A tryptophan lay at one end of the binding site on this bacterial DinB-like domain-containing protein. From it, a largely helical surface ran past leucine, isoleucine and tyrosine side chains, bordered by charged residues.

Target sequence: MRSSRWWRRELSRLGSSLQETGMAEDKNALLQHYRKMRQDILAAIDGLSDELMTEPSLDGWSVKDHLAHLSLWDEIRAGEVLRISAGHDSAWRIDGEQDAAYNAIGHDLRLGLSVEQVRWEFETSRQRLLDAIATATPRGLDASLYGEAGLHSTHEAEHTGWIKRWRGEKGV

Starting minibinder, 72 residues: RDRNYIERLREILREHPELKRELDAVFDNVSAPDARERFRAAADRIIALDPDQAPLLDIAYTFLERQREFNQ

Structure prediction before any mutation:
Amino acid sequence: MRSSRWWRRELSRLGSSLQETGMAEDKNALLQHYRKMRQDILAAIDGLSDELMTEPSLDGWSVKDHLAHLSLWDEIRAGEVLRISAGHDSAWRIDGEQDAAYNAIGHDLRLGLSVEQVRWEFETSRQRLLDAIATATPRGLDASLYGEAGLHSTHEAEHTGWIKRWRGEKGV
Amino acid sequence: RDRNYIERLREILREHPELKRELDAVFDNVSAPDARERFRAAADRIIALDPDQAPLLDIAYTFLERQREFNQ
């Protein structure tokens, strides 16, 4: 199978929404927030077969693709927490057109991965985000210093809602 | 401000075919033991030409790190 070469392809815009930040976050509340969102999405996908996980009928993506997409942003956010905690500026102050490019690249890189590997990355990337938050300095908890991959994100909850609606529509 | 980092990367790779060949080689075998090191070397040269490419290249580098970890 020909591997994707994202630097050779015309990439179309994909939907993405990042949350506005406001104030310094409480570390424990932030950790609980991300743990809760993960509990919710794992419950939402519980019992899906690998076949259903790979069916590309949720807005043109499969459930597997949605998990891979969330893994991308967990990795980006974890890096931002570490970078900002260390005293550097956000590297992710980008406009919405670049979000589509990053989403497409993350999708293309992971398109051929098995459900097993995507689930592993989904768990691993979240753990890295939680570890980064747990070790964040006070600067790293200042949401005003963050760019597009904001410190406090509710984006995963949106995907959880989309997955639950999709399951209802399919009767699974 | 419209930024097209992907088109700028394509332009850089057209002007530097050795970097393009290196990236192609890395992503033809992401499991190679030296894939991350080869990618980092090529990425550093690209960033020296256009520092705004760093976030995009970090996406690919992180993927290579997870590929190695999963396959260990």

All structures and binding outcomes here came from computation rather than experiment. At the start, the binder's fourth helix laid Leu56, Ile59 and Phe63 along the target's nonpolar strip and set Phe70 against target Trp120, while its first helix added Tyr5 and Ile6. Each candidate was made from, and compared with, the best design so far, called the baseline.

The first candidate carried p.Ile59Leu and p.Thr62Tyr; its predicted affinity fell far below the baseline. Binder Ile59 had touched target Leu72, Ile76 and Tyr102, whereas leucine met Tyr102 and Ile105. Binder Tyr62 stayed against target Glu75, but the pose shifted and binder Gln67 lost its hydrogen bond to target Gln117. Altered branching or added bulk may have unseated the helix.

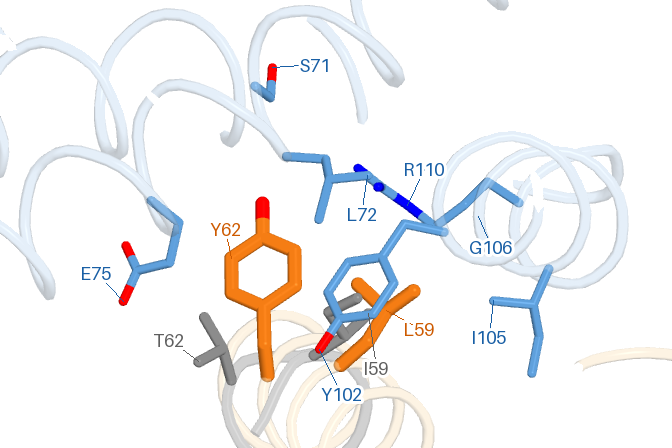
Mutations p.Ile59Leu and p.Thr62Tyr (old side chains gray, new ones orange), with target Leu72, Glu75, Tyr102 and Ile105 in blue. Here and below, any dashes link polar atoms that lie close in one sampled model; the text counts only contacts that most of the models share.

Modeling suggested that, upon p.Leu13Lys, p.Leu23Pro and p.Phe63Tyr, the binder roughly retained its affinity. Of these positions, only 63 touched the target, and tyrosine there kept Leu109 and Arg110 but lost Leu113. The binder shifted, and new contacts from its third helix perhaps offset those lost from the first two. The baseline stood.

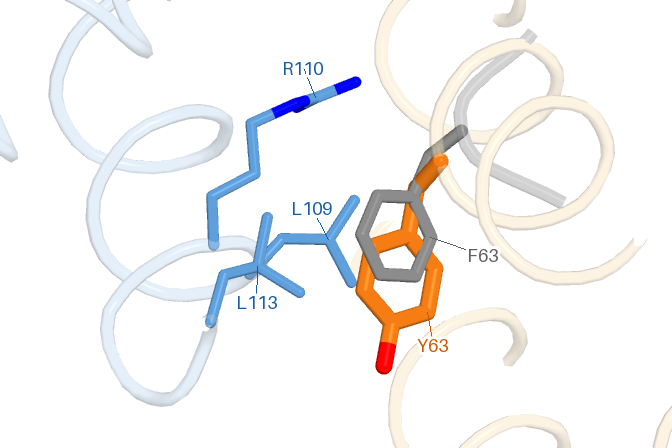
Mutation p.Phe63Tyr beside target Leu109, Arg110 and Leu113.

Together, p.Ala25Glu, p.Arg40Lys and p.Gln72Arg were predicted to improve binding greatly. None of these residues touched the target steadily, before or after, so their own contacts did not explain the gain. Elsewhere, binder Arg10 formed a salt bridge with target Asp108, and binder Leu56 and Ile59 reached target Ala101 and Ile105, respectively. All three mutations entered the baseline.

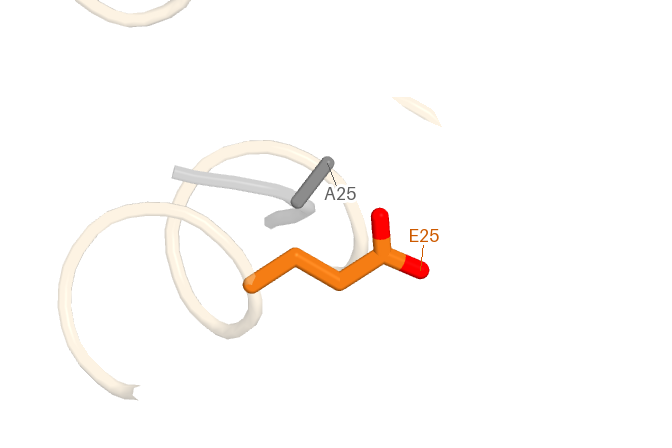
Mutation p.Ala25Glu, with no target residue near enough to be drawn.

With p.Ile59Lys and p.Phe70Tyr on the binder, predicted affinity dropped sharply. Binder Ile59 had nestled among target Leu72, Ile76, Tyr102 and Ile105, and binder Phe70 against target Gln117 and Trp120; now the binder could not be placed reliably. Burying a charged lysine among nonpolar groups was a plausible cause, although the added hydroxyl could also have mattered.

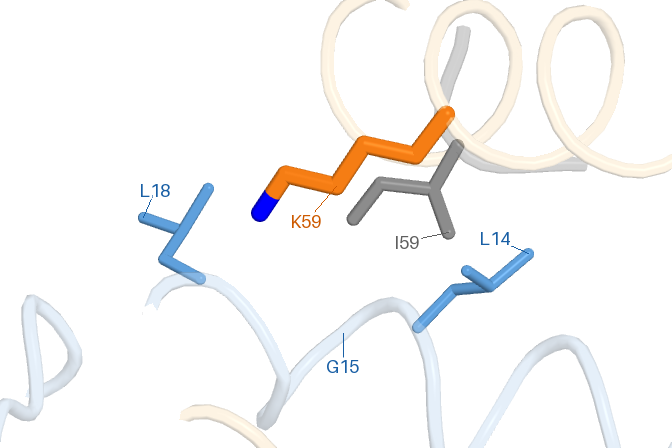
Mutation p.Ile59Lys, with the old binder overlaid on the new pose near target Leu14, Gly15 and Leu18.

Upon p.Glu11Arg and p.Pro55Asp, the binder gained affinity in the model. Its Pro55, in the fourth helix, had simply rested on target Tyr102. Aspartate kept that contact, added a hydrogen bond to the tyrosine and formed a salt bridge with target Arg93, both natural pairings for a carboxylate. Binder Ile59 lost touch with target Ile76. Position 11 made no lasting contact, yet could not be denied a share of the credit. Both mutations were carried forward.

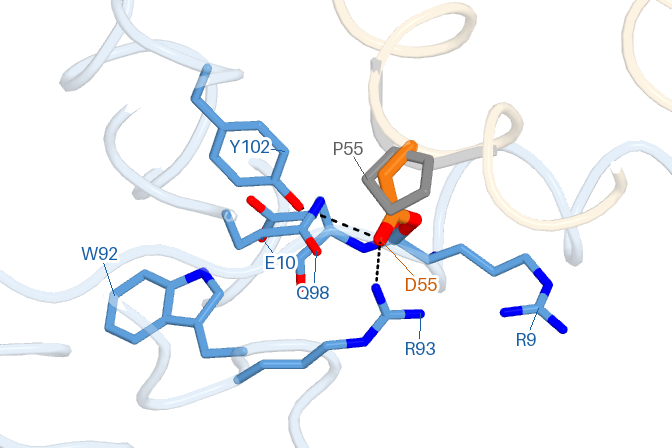
Mutation p.Pro55Asp near target Trp92, Arg93 and Tyr102.

The pair p.Asn4Lys and p.Phe39Leu was predicted to weaken binding. Binder residue 4 only grazed target Glu97 in either form, and residue 39, in the third helix, had no stable partner on the target. The contacts offered no explanation, though the phenylalanine may have supported the binder's own fold.

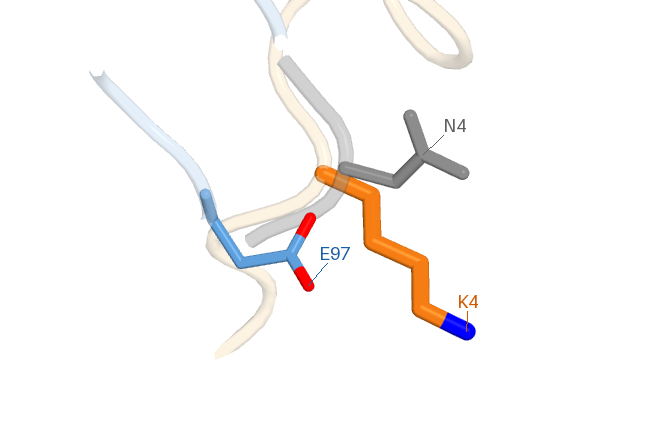
Mutation p.Asn4Lys beside target Glu97.

The next candidate combined p.Ala60Met and p.Phe70Leu; computed affinity decreased steeply. Binder Ala60 had just brushed target Leu109, while binder Phe70 had lain against target Glu116, Gln117 and Trp120. No dependable pose emerged afterward. Methionine may have crowded the interface, or leucine may have been a poor substitute for a flat ring against the tryptophan.

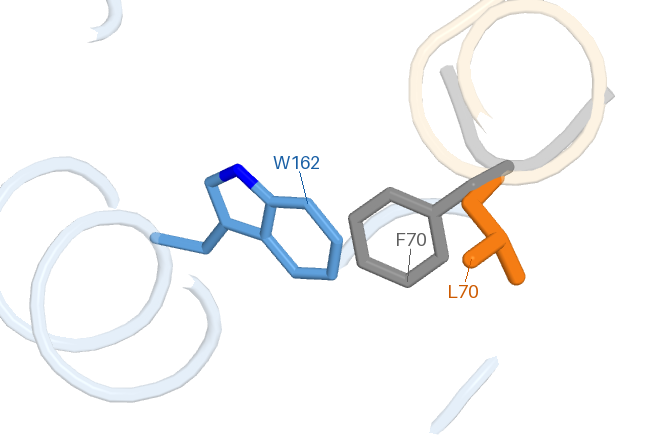
Mutation p.Phe70Leu, with the old binder overlaid on the new pose near target Trp162.

Modeling suggested that p.Phe39Val and p.Asp55Thr cost the binder much of its affinity. Threonine kept the hydrogen bond to target Tyr102 and touched target Trp92 but, being neutral, gave up the salt bridge. Binder Ile6 also parted from target Ala104 and Ile105. Position 39 again made no steady contact, so shrinking it may have harmed the fold.

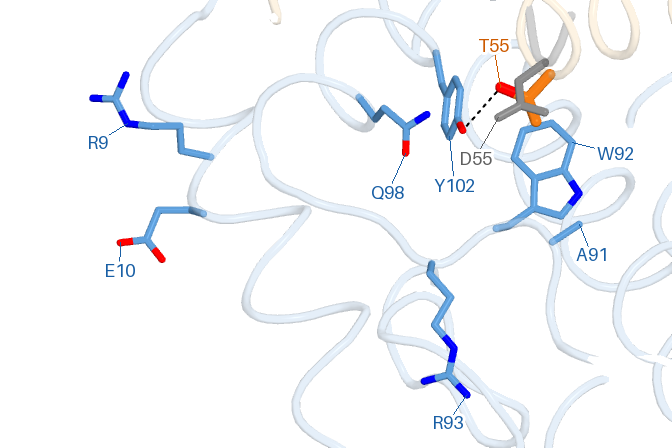
Mutation p.Asp55Thr near target Trp92, Arg93 and Tyr102.

Introducing p.Arg1Met, p.Ile47Ala and p.Asp55Tyr weakened predicted binding. The new tyrosine leaned on target Ala91, Gln98 and Tyr102 but made neither of aspartate's polar bonds. That trade may have been unfavorable, although indirect effects from binder positions 1 and 47, both outside the interface, remained possible.

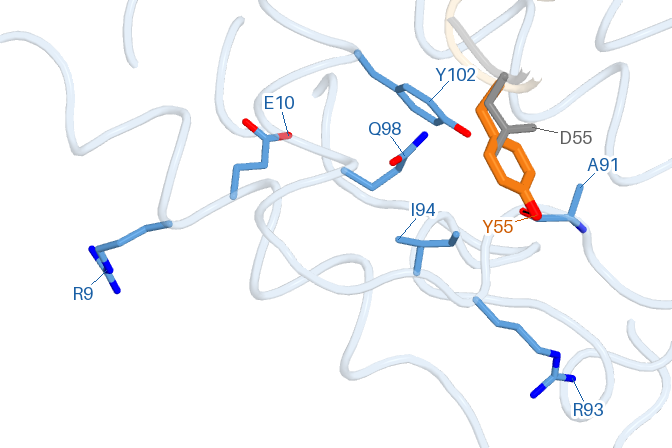
Mutation p.Asp55Tyr among target Ala91, Arg93, Gln98 and Tyr102.

With p.Arg10Tyr, p.Glu25Ala and p.Asp55Pro on the binder, predicted affinity approximately matched the baseline, which was kept. Binder Tyr10 held target Asp108 by a hydrogen bond in place of a salt bridge, and position 25 stayed clear of the target. Proline merely rested on target Tyr102 again, suggesting that the bridge to target Arg93 was dispensable in this combination.

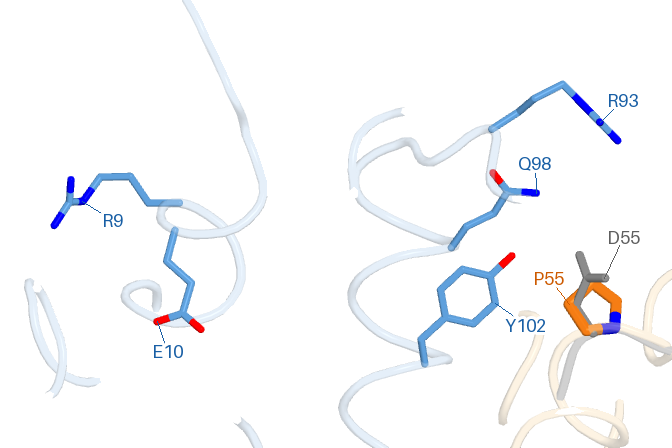
Mutation p.Asp55Pro near target Arg93, Gln98 and Tyr102.

Upon p.Arg3Gly, p.Ile6Ser and p.Asp58Ala, the binder lost affinity in the model. Glycine removed a salt bridge to target Asp95. Serine, small and polar, only skimmed target Ala101, where isoleucine had covered Ala101, Ala104 and Ile105. Binder Tyr5 also left target Glu97 and Gln98, while position 58 had no regular contact. The binder's amino-terminal end had probably loosened its hold.

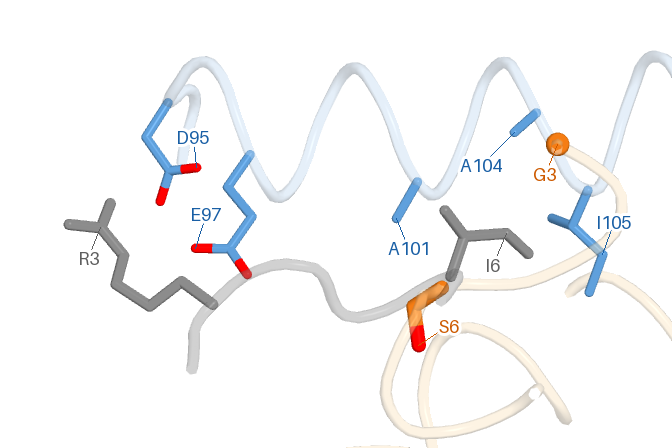
Mutations p.Ile6Ser and p.Arg3Gly with target Asp95, Ala101, Ala104 and Ile105.

The combination of p.Ile6Val, p.Asp58Tyr and p.Phe70Leu was predicted to weaken binding severely. The pose became too uncertain for new contacts to be assigned. Smaller side chains now stood at two separate anchors, one facing target Ile105 and the other target Trp120, which may have undermined both, though the bulky tyrosine could not be cleared of blame.

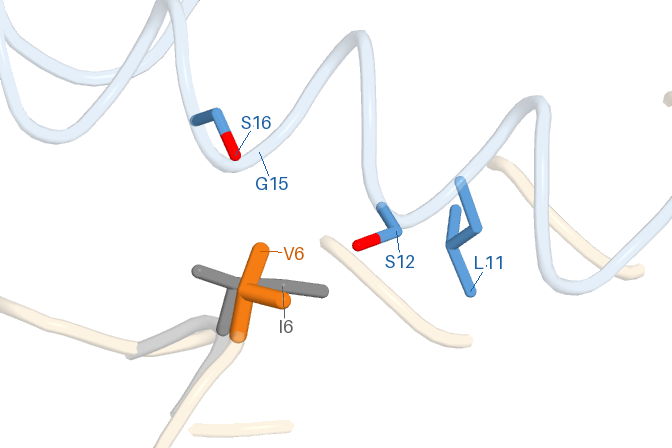
Mutation p.Ile6Val, with the old binder overlaid on the new pose near target Leu11, Ser12 and Gly15.

Another candidate bore p.Tyr5Pro, p.Phe63Ser and p.Arg66Gln; computed affinity fell far below the baseline. On the target, proline kept Ala101 but lost Glu97 and Gln98, and serine kept Leu109 but lost Arg110 and Leu113. Glutamine exchanged a salt bridge with target Glu75 for hydrogen bonds to target Glu75, Arg110 and Ser125. These apparently could not repay the lost aromatic packing and charge pairing.

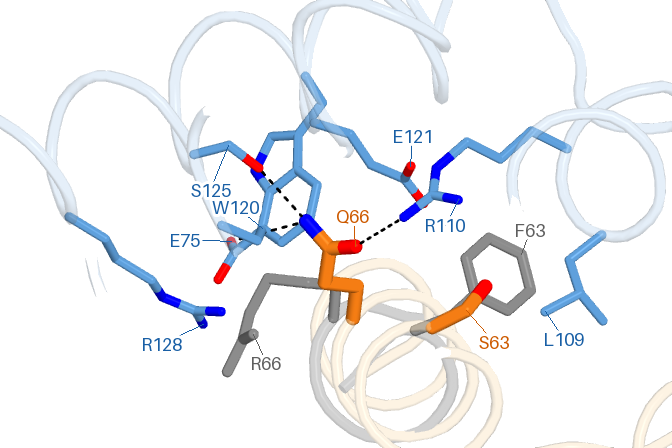
Mutations p.Arg66Gln and p.Phe63Ser with target Glu75, Leu109, Arg110 and Ser125.

Modeling suggested that the binder retained about the same affinity upon p.Asp2Ser, p.Gln53Ala and p.Asp55His. The first two positions had no persistent target contact. Histidine preserved the packing and hydrogen bond with target Tyr102 and bonded to the backbone of target Ala91, perhaps compensating for the missing salt bridge. The baseline was unchanged.

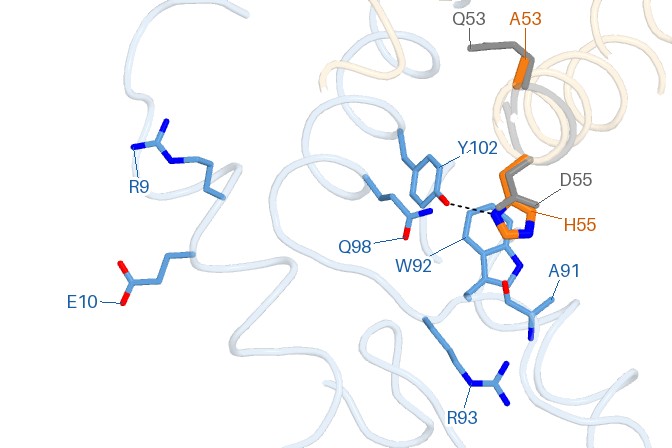
Mutations p.Asp55His and p.Gln53Ala with target Ala91, Arg93 and Tyr102.

Together, p.Leu9Met, p.Leu56Val and p.Ala60Glu greatly weakened predicted binding. Methionine lost a faint contact with target Ile105, the shorter valine no longer reached target Ala101, and glutamate brought a charge against nonpolar target Leu109. The pose moved, and binder Ile59 left target Leu72 and Ile105. A disturbed hydrophobic center was the likely cause.

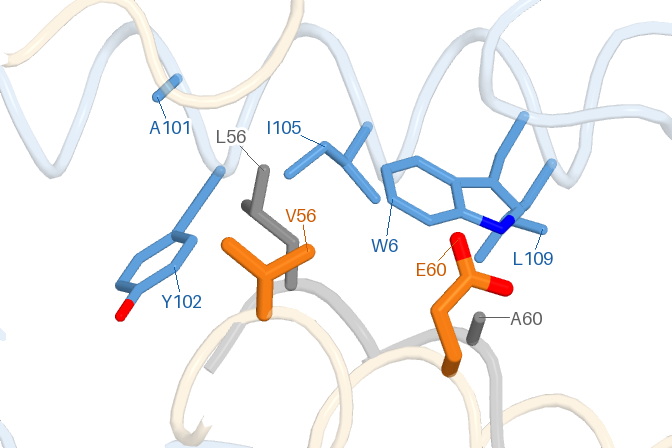
Mutations p.Leu56Val and p.Ala60Glu with target Ala101, Tyr102, Ile105 and Leu109.

The best design overall was the fifth candidate, which carried p.Glu11Arg, p.Ala25Glu, p.Arg40Lys, p.Pro55Asp and p.Gln72Arg. Its interface was modeled with confidence, and it was predicted to bind far better than the start.

Final sequence: RDRNYIERLRRILREHPELKRELDEVFDNVSAPDARERFKAAADRIIALDPDQADLLDIAYTFLERQREFNR

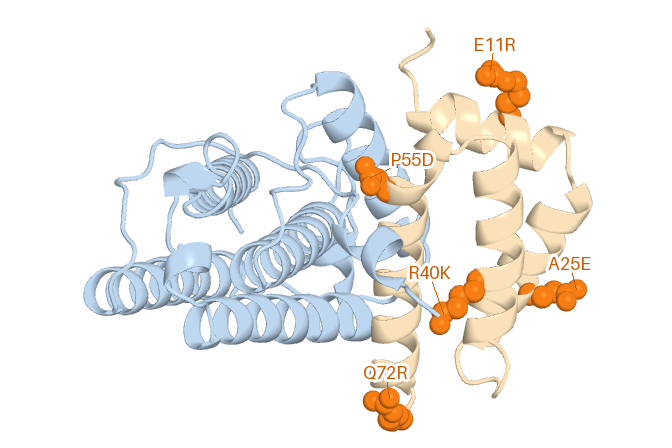
The final complex, with the target pale blue, the binder pale orange and side chains that differ from the start as orange spheres.

The predictions favored a binder with nonpolar Ile6, Leu56 and Ile59 covering the target patch around Ala101, Tyr102 and Ile105, an aromatic ring at position 63 against target Leu109 and Arg110, and Phe70 on target Trp120. Around this center, binder Arg3, Arg10 and Arg66 paired with target Asp95, Asp108 and Glu75, respectively, and binder Gln67 bonded to target Gln117. Binder position 55 allowed some choice: aspartate engaged target Arg93 and Tyr102, but candidates with histidine or proline fared about as well, unlike those with threonine or tyrosine.

The predictions disfavored candidates that shrank or reshaped the nonpolar anchors, put a charge at binder position 59 or 60, or replaced binder Phe70 or Phe39, even though the latter lay outside the interface. Because mutations always came in groups, each of these preferences remained an inference from combinations.